Designing a minibinder against HPr

The target is the phosphocarrier protein HPr from Mycoplasmatota.

Target sequence: MKQHRFVISSKEGLHARPAAKLSQLASTYQDRIDIIYEDCQMTLKSIIGVMSLGIPEGAEFYIQVEGRNEDEMISRVQNLLLEEGLIE

Starting binder sequence: MSAAERERRRKRGIKIIKKLLKRAKELMDEVAGYGDEEVMQYLKNVRKRLKKLKKEAEENKGIDVVSLEKRVADFALVVALLAKLVAAIVSQ

In silico complex, binder last:
């Protein structure tokens, strides 16, 4: 199990477009991958679930992977967040 | 943009948030008793976040109205998607 902390720097937060891309990436992972925000933990694979969190600018959240190639999957998530301008 | 226009857009955003909160509550009531814990969780998240956004907009007259409108639009999309999910659940 690996858990990695992220902080949103985008003024729009984790909005629909990057949420869709993130859930699509998560769906390529064969094992469990979750998003954790405040008191909520849910699968990163659900676009509706991710969007329902409404993670705003400046908020911290975590991605937790549990399975094979955990480090690679965390790196892919981090790269996607960087490419979308959501983190620095 | 003028101060008057900024105030109108802020108030409109608040009005839309109130409508979304009411709709989300109605969806929770409709899906209650069907045992769909995942959809219920999504509805609870949306309501919690909308309440925080409403408070932010009400308490900050200098809020970035463009950002507020984009955030409200995202929540409106989520509520519409959840309405479709709830409709599918209750029609089974």
């Amino acid at each position: 199990m690996k858990q990695h902390r992220f902080v949103i720097s985008s003024k729009e937060g984790l909005h629909a477009r990057p949420a869709a891309k993130l859930s699509q990436l998560a769906s390529t992972y064969q094992d469990r991958i979750d998003i954790i925000y405040e008191d909520c933990q849910m699968t990163l694979k659900s676009i509706i679930g991710v969007m329902s969190l409404g993670i705003p600018e400046g908020a911290e959240f975590y991605i937790q992977v549990e399975g094979r190639n955990e480090d690679e999957m965390i790196s892919r998530v981090q790269n996607l967040l960087l490419e979308e301008g959501l983190i620095e | 943009m003028s101060a008057a226009e900024r105030e109108r857009r802020r108030k409109r955003g608040i009005k839309i948030i109130k409508k979304l909160l009411k709709r989300a509550k109605e969806l929770m009531d409709e899906v209650a008793g069907y045992g769909d814990e995942e959809v219920m969780q999504y509805l609870k998240n949306v309501r919690k976040r909308l309440k925080k956004l409403k408070k932010e907009a009400e308490e900050n007259k200098g809020i970035d109205v463009v950002s507020l409108e984009k955030r409200v639009a995202d929540f409106a999309l989520v509520v519409a998607l959840l309405a479709k999910l709830v409709a599918a659940i209750v029609s089974q």

All structures and binding outcomes here come from computation, and none has been measured.

The first candidate carries V78F, a change predicted to hurt binding severely. In the starting design, which serves as the parent, Val78 on helix 3 rests against the target's helical residues Met51 and Ser52. With phenylalanine there, the binder cannot be placed reliably on the target. A likely reason is that the helices sit too close together to admit an aromatic ring. Valine is kept.

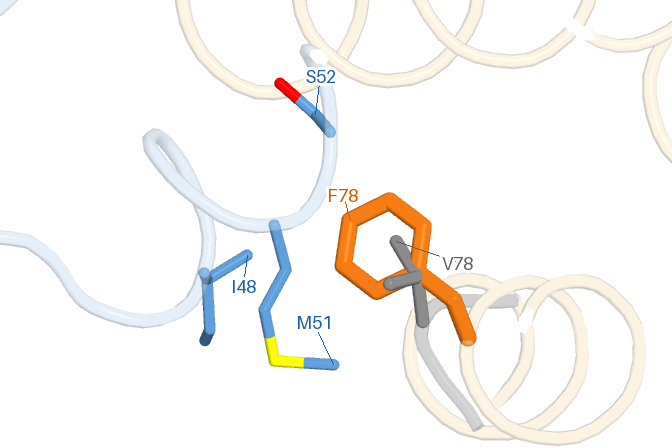
V78F near target Ile48, Met51 and Ser52, with the old side chain in gray, the new one in orange and target residues in blue. These views use one predicted model apiece and draw its polar contacts as dashes; the text goes by what most predictions agree on, which may be fewer bonds.

Were the binder to take on R49D, the predicted result would be a large loss of binding. Arg49, on helix 2, lies against target Tyr37 and Leu53 and forms a salt bridge with target Glu38. The aspartate variant yields no trustworthy complex. Aspartate is probably too short to cover the hydrophobic residues, and it brings a negative charge toward an acidic part of the target. The parent stands.

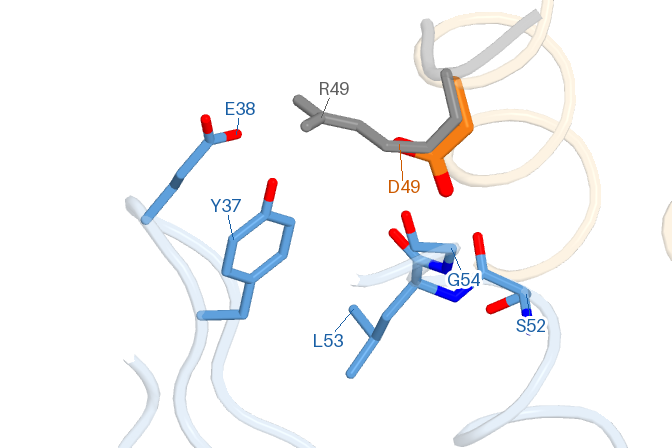
R49D with target Tyr37, Glu38, Ser52, Leu53 and Gly54.

The K52R+V78W variant is predicted to leave the binder far less able to bind the target. In the parent, Lys52 on helix 2 pairs with target Glu38, while Val78 meets target Met51 and Ser52. The variant has no dependable bound model. Arginine preserves the charge, so the bulky tryptophan is the likelier cause, in line with V78F, but the two substitutions are not tested apart. Neither is retained.

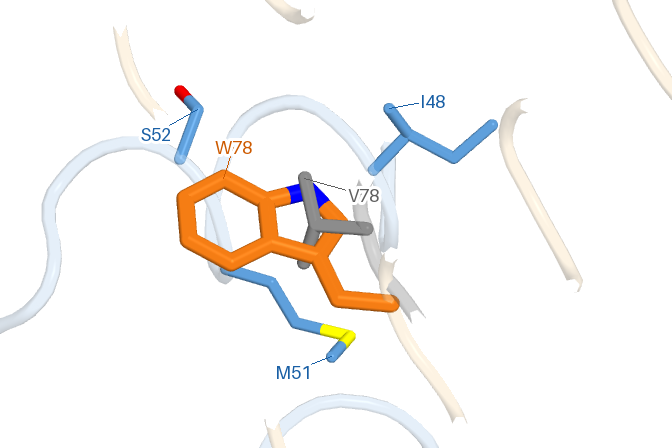
V78W beside target Ile48, Met51 and Ser52.

Following N45Y, the binder is expected to bind the target much more weakly. Asn45 on helix 2 sits against target Ser52 and hydrogen bonds to it. With tyrosine, the binder's placement becomes uncertain. A small amide suits a close approach to serine, and the long ring may both break that bond and hold the surfaces apart. Asparagine stays.

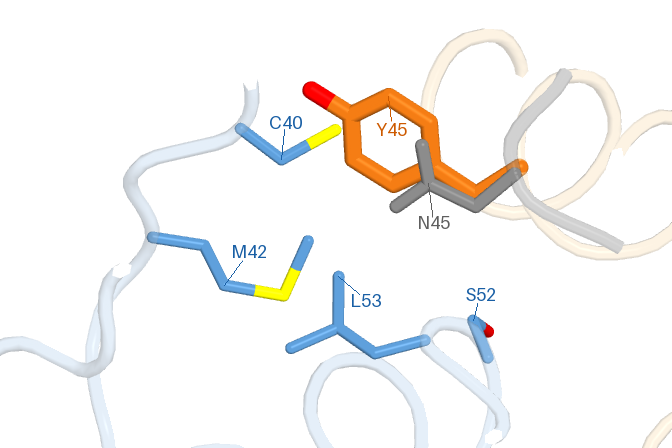
N45Y with target Cys40, Met42, Ser52 and Leu53.

E7D leaves predicted binding to the target essentially unchanged. Binder position 7 is on helix 1, and neither glutamate nor the shorter aspartate makes a lasting contact with the target. The model also drops a hydrogen bond between binder Asp74 and the backbone of target Ala16, at no evident cost. The substitution is not carried forward.

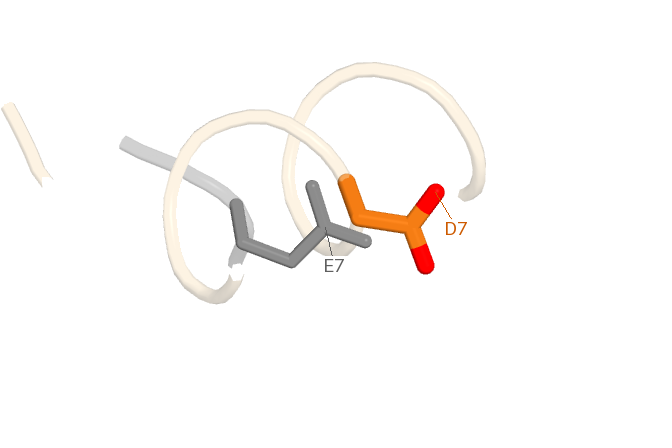
E7D, with no target residue near enough to be drawn.

The K48R change is computed to be neutral for binding. Lys48 on helix 2 forms salt bridges with Glu38 and Asp39 in a target loop, and arginine keeps only the one to Glu38. The bond from binder Asp74 to target Ala16 again disappears. Either positive side chain seems adequate beside this acidic loop, and the parent keeps lysine.

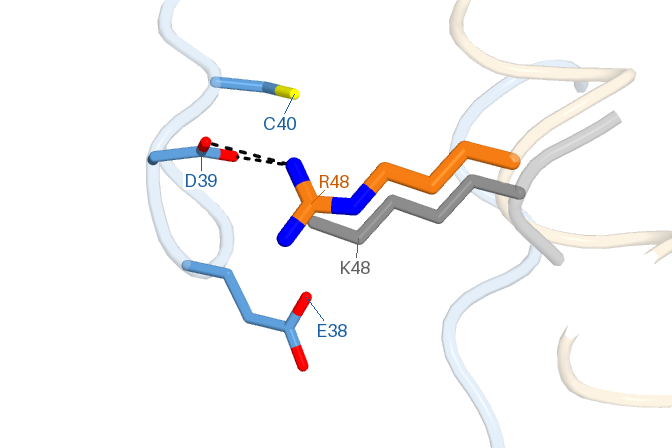
K48R with target Glu38, Asp39 and Cys40.

If the binder took on Y42M, the modelled result would be a loss of binding. Tyr42 on helix 2 covers target Met42, Ile48 and Gly49, and hydrogen bonds to target Ser46. Methionine covers the same patch and also reaches target Ser52, but makes no hydrogen bond. That difference alone does not establish why the candidate fares worse. Tyrosine remains.

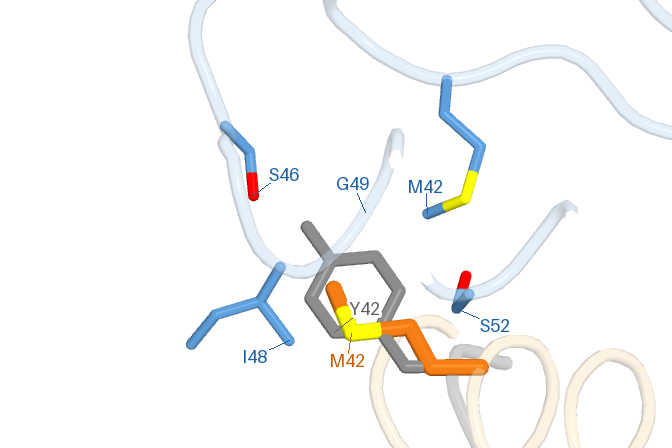
Y42M among target Met42, Ser46, Ile48, Gly49 and Ser52.

The F75W variant is thought, from its prediction, to be much less able to bind the target. Phe75 on helix 3 lies over target Gly54, a loop residue whose lack of a side chain lets a flat ring approach the backbone. Tryptophan gives no convincing complex, which suggests that the space fits a phenyl ring but not the larger indole. The parent is unchanged.

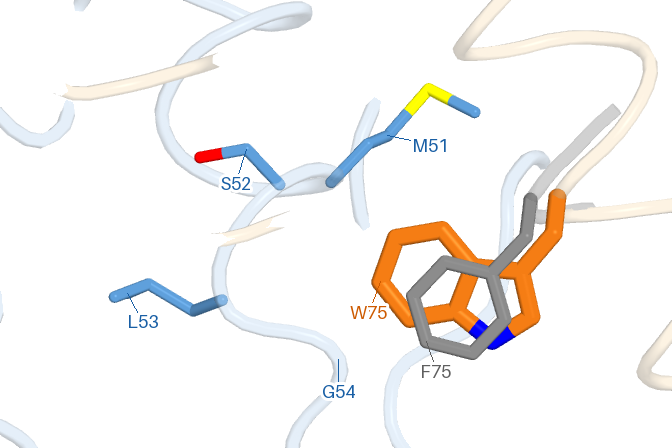
F75W with target Met51, Ser52, Leu53 and Gly54.

After R49Q+L82G, the binder is predicted to bind far more weakly. The pair replaces the arginine that meets target Tyr37, Glu38 and Leu53, and the helix 3 leucine that touches target Ile48. No reliable bound arrangement emerges. Glutamine offers neither a charge nor much hydrophobic surface, while glycine removes a side chain and tends to destabilize helices. Either could be responsible, and both are discarded.

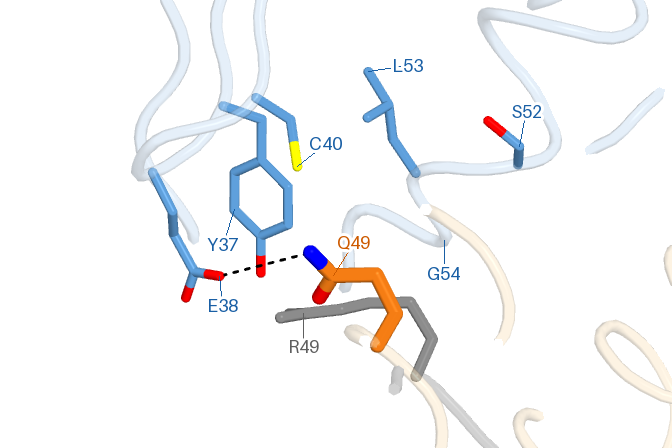
R49Q with target Tyr37, Glu38, Cys40, Ser52, Leu53 and Gly54.

D74N strengthens predicted binding to the target. On helix 3, both the old aspartate and the new asparagine lie against target His15 and hydrogen bond to the backbone of target Ala16, so the contacts do not explain the gain. A neutral amide may be easier to bury than a carboxylate, and may be more welcome near target Glu12. This candidate becomes the parent.

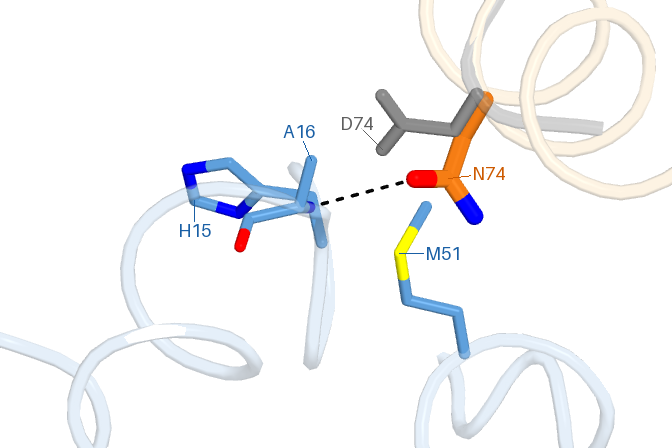
D74N beside target His15, Ala16 and Met51.

The K70N change is expected to help binding. Lys70 on helix 3 lies along Glu12 in a target loop and forms a salt bridge with it, whereas asparagine only grazes that residue. The gain therefore comes with less contact, and its source is unclear. Exposed salt bridges often contribute little because water competes for both charges, which may be why this one is dispensable. The parent now carries K70N+D74N.

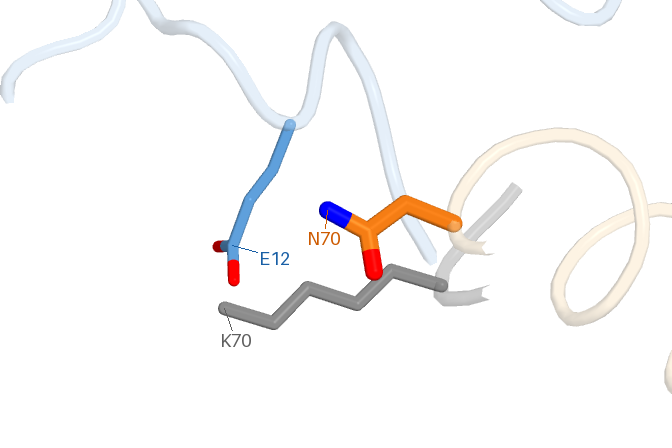
K70N next to target Glu12.

Were the binder to adopt R49F, the computed result would be a large improvement in binding. In the current parent, Arg49 touches target Tyr37 and forms salt bridges with target Glu38 and Asp39. Phenylalanine gives up those charge pairs and settles against target Tyr37, Cys40 and Leu53. These form a largely hydrophobic patch, which a ring probably covers better than a charged chain can. That reading also fits the poor predictions for the aspartate variant and the pair containing glutamine. R49F joins the parent.

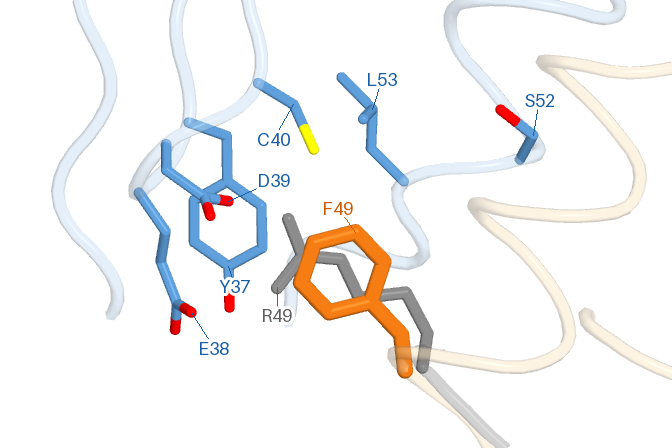
R49F with target Tyr37, Glu38, Asp39, Cys40, Ser52 and Leu53.

The V78F+L85M variant is predicted to leave the binder far less able to bind the target. Phe78 keeps valine's contacts with target Met51 and Ser52 and adds target Ile48, while Met85, further along helix 3, touches Ile48 as leucine does. Around them, binder Asn74 loses target His15, Leu77 loses Met51 and Leu82 loses Ile48. New contacts from binder Tyr42 to target Ser52 and from Asn74 to the target Glu12 backbone apparently do not compensate.

This pattern suggests that the ring pushes helix 3 out of position, consistent with the earlier aromatic substitutions at position 78, although a contribution from L85M cannot be excluded. Neither substitution is kept.

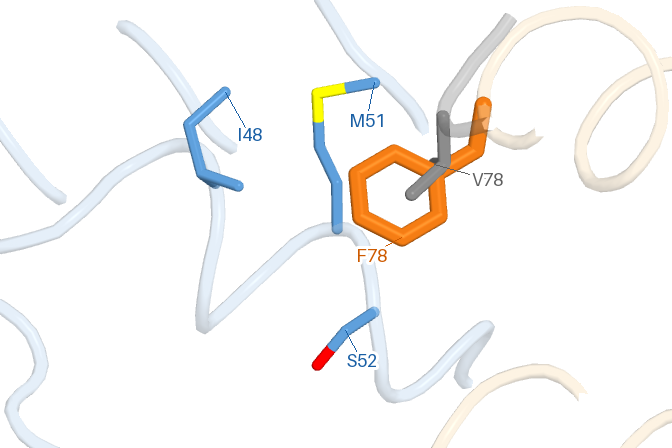
V78F against target Ile48, Met51 and Ser52.

Following N70F+R71Q, the binder is modelled as binding the target more strongly. Where Asn70 only brushes target Glu12, phenylalanine lies against both Lys11 and Glu12, whose side chains offer nonpolar stems for a ring to rest on. Binder Gln71 touches target Pro56, as arginine does. Elsewhere, binder Phe49 gains contact with target Glu38 and Asn74 hydrogen bonds to the target Glu12 backbone. Less favorably, binder Val78 loses target Ser52, and binder Asp64 comes near the like charge of target Glu57.

The added coverage at position 70 is a plausible source of the gain, but neither substitution is tested alone. Both enter the parent.

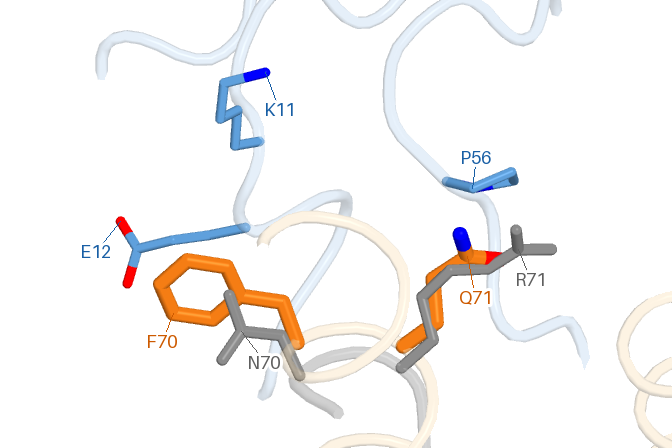
N70F+R71Q with target Lys11, Glu12 and Pro56.

L82F weakens binding to the target in the prediction. Leucine and phenylalanine at this helix 3 position both touch target Ile48, so the larger side chain finds no new partner. The contacts do not account for the decline, though a rigid ring may fit less comfortably among the neighboring leucines of the binder. Leucine stays.

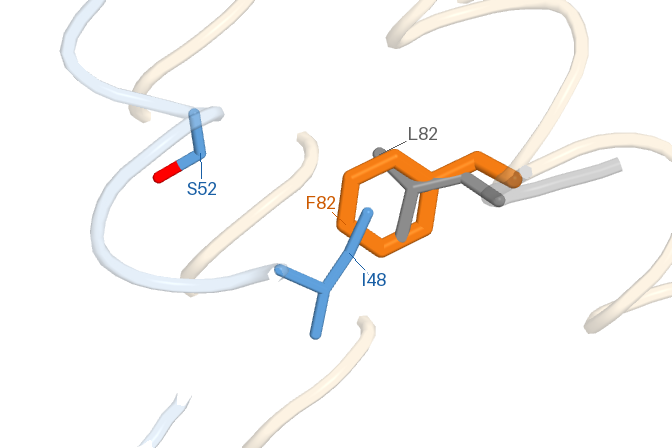
L82F near target Ile48 and Ser52.

The Y42A change is predicted to be neutral for binding. Alanine gives up tyrosine's hydrogen bond to target Ser46 and its coverage of target Met42 and Gly49, making only faint contact with target Ile48 and Ser52. Other residues may make up the difference: the binder's own Glu38 now hydrogen bonds to Ser46 and touches Ile48, and binder Val78 also reaches Ile48. With no gain, the parent keeps tyrosine.

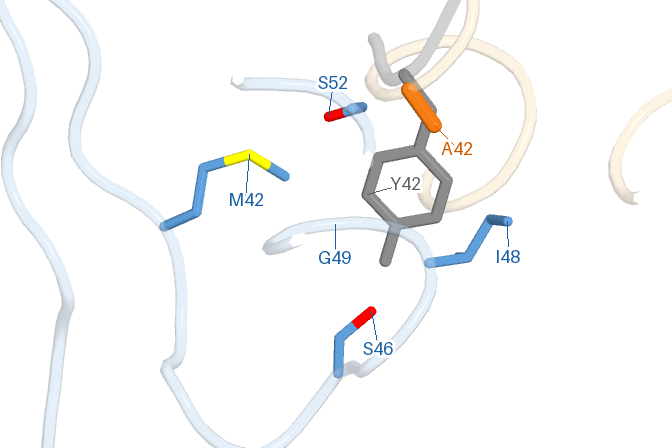
Y42A with target Met42, Ser46, Ile48, Gly49 and Ser52.

With Y42Q, the expected result is no real change in binding. Glutamine preserves the hydrogen bond to target Ser46 and the contacts with target Ile48 and Gly49. It no longer reaches target Met42, which binder Gln41 now touches. An aromatic ring thus appears unnecessary here, but the substitution offers no advantage and is not adopted.

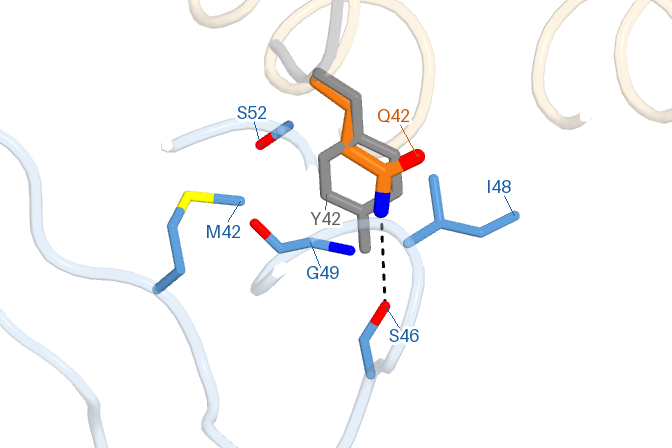
Y42Q beside target Met42, Ser46, Ile48, Gly49 and Ser52.

The Y42W+L81I variant is computed to be about as able to bind the target as the parent. Tryptophan stays on target Ile48 and Gly49 but loses target Met42 and the bond to Ser46. On helix 3, Ile81 touches target Ile48 and Met51 just as leucine does. Since both this candidate and Y42A do without the tyrosine's hydrogen bond, its loss is a poor explanation for the decline with Y42M, which arises in an earlier parent. The pair is not carried forward.

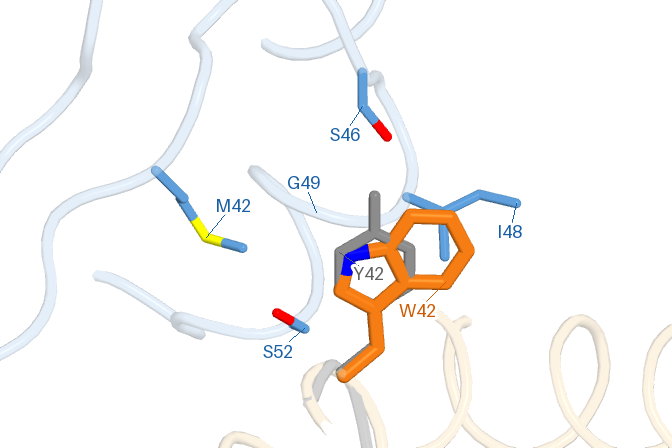
Y42W with target Met42, Ser46, Ile48, Gly49 and Ser52.

The best design overall differs from the start by R49F+K70F+R71Q+D74N. It is predicted to bind far better than the starting design, and its interface is modelled with confidence.

Final binder sequence: MSAAERERRRKRGIKIIKKLLKRAKELMDEVAGYGDEEVMQYLKNVRKFLKKLKKEAEENKGIDVVSLEFQVANFALVVALLAKLVAAIVSQ

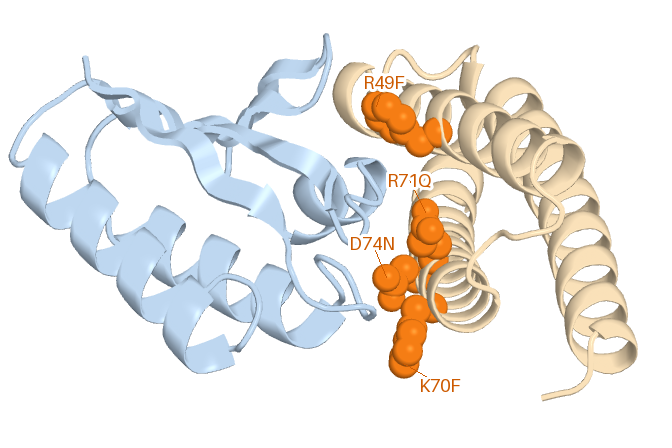
The final complex, with the target in pale blue, the binder in pale orange and the side chains that differ from the start as orange spheres.

The predictions favor a binder whose helices 2 and 3 fit closely around the target stretch from Ile48 to Gly54. On helix 3, that means a compact valine at position 78 against target Met51, phenylalanine at 75 over target Gly54, and aliphatic side chains at 77, 81, 82 and 85 covering target Ile48 and Met51. On helix 2, a small polar asparagine at 45 suits target Ser52, with Val46 alongside. The largest predicted gain comes from phenylalanine at 49, on the patch formed by target Tyr37, Cys40 and Leu53.

Toward target Lys11, Glu12 and His15, the predictions prefer uncharged side chains: asparagine at binder position 74 and phenylalanine at 70, the latter assessed only together with glutamine at 71. Positive residues at binder positions 48 and 52 complement target Asp39 and Glu38, although the salt bridges from positions 49 and 70 can be given up. Position 42 accepts side chains of very different sizes, with methionine an unexplained exception.

The predictions disfavor aspartate at position 49 and extra bulk where the fit already seems close: aromatic rings at 45 and 78, tryptophan at 75 and, less severely, phenylalanine at 82.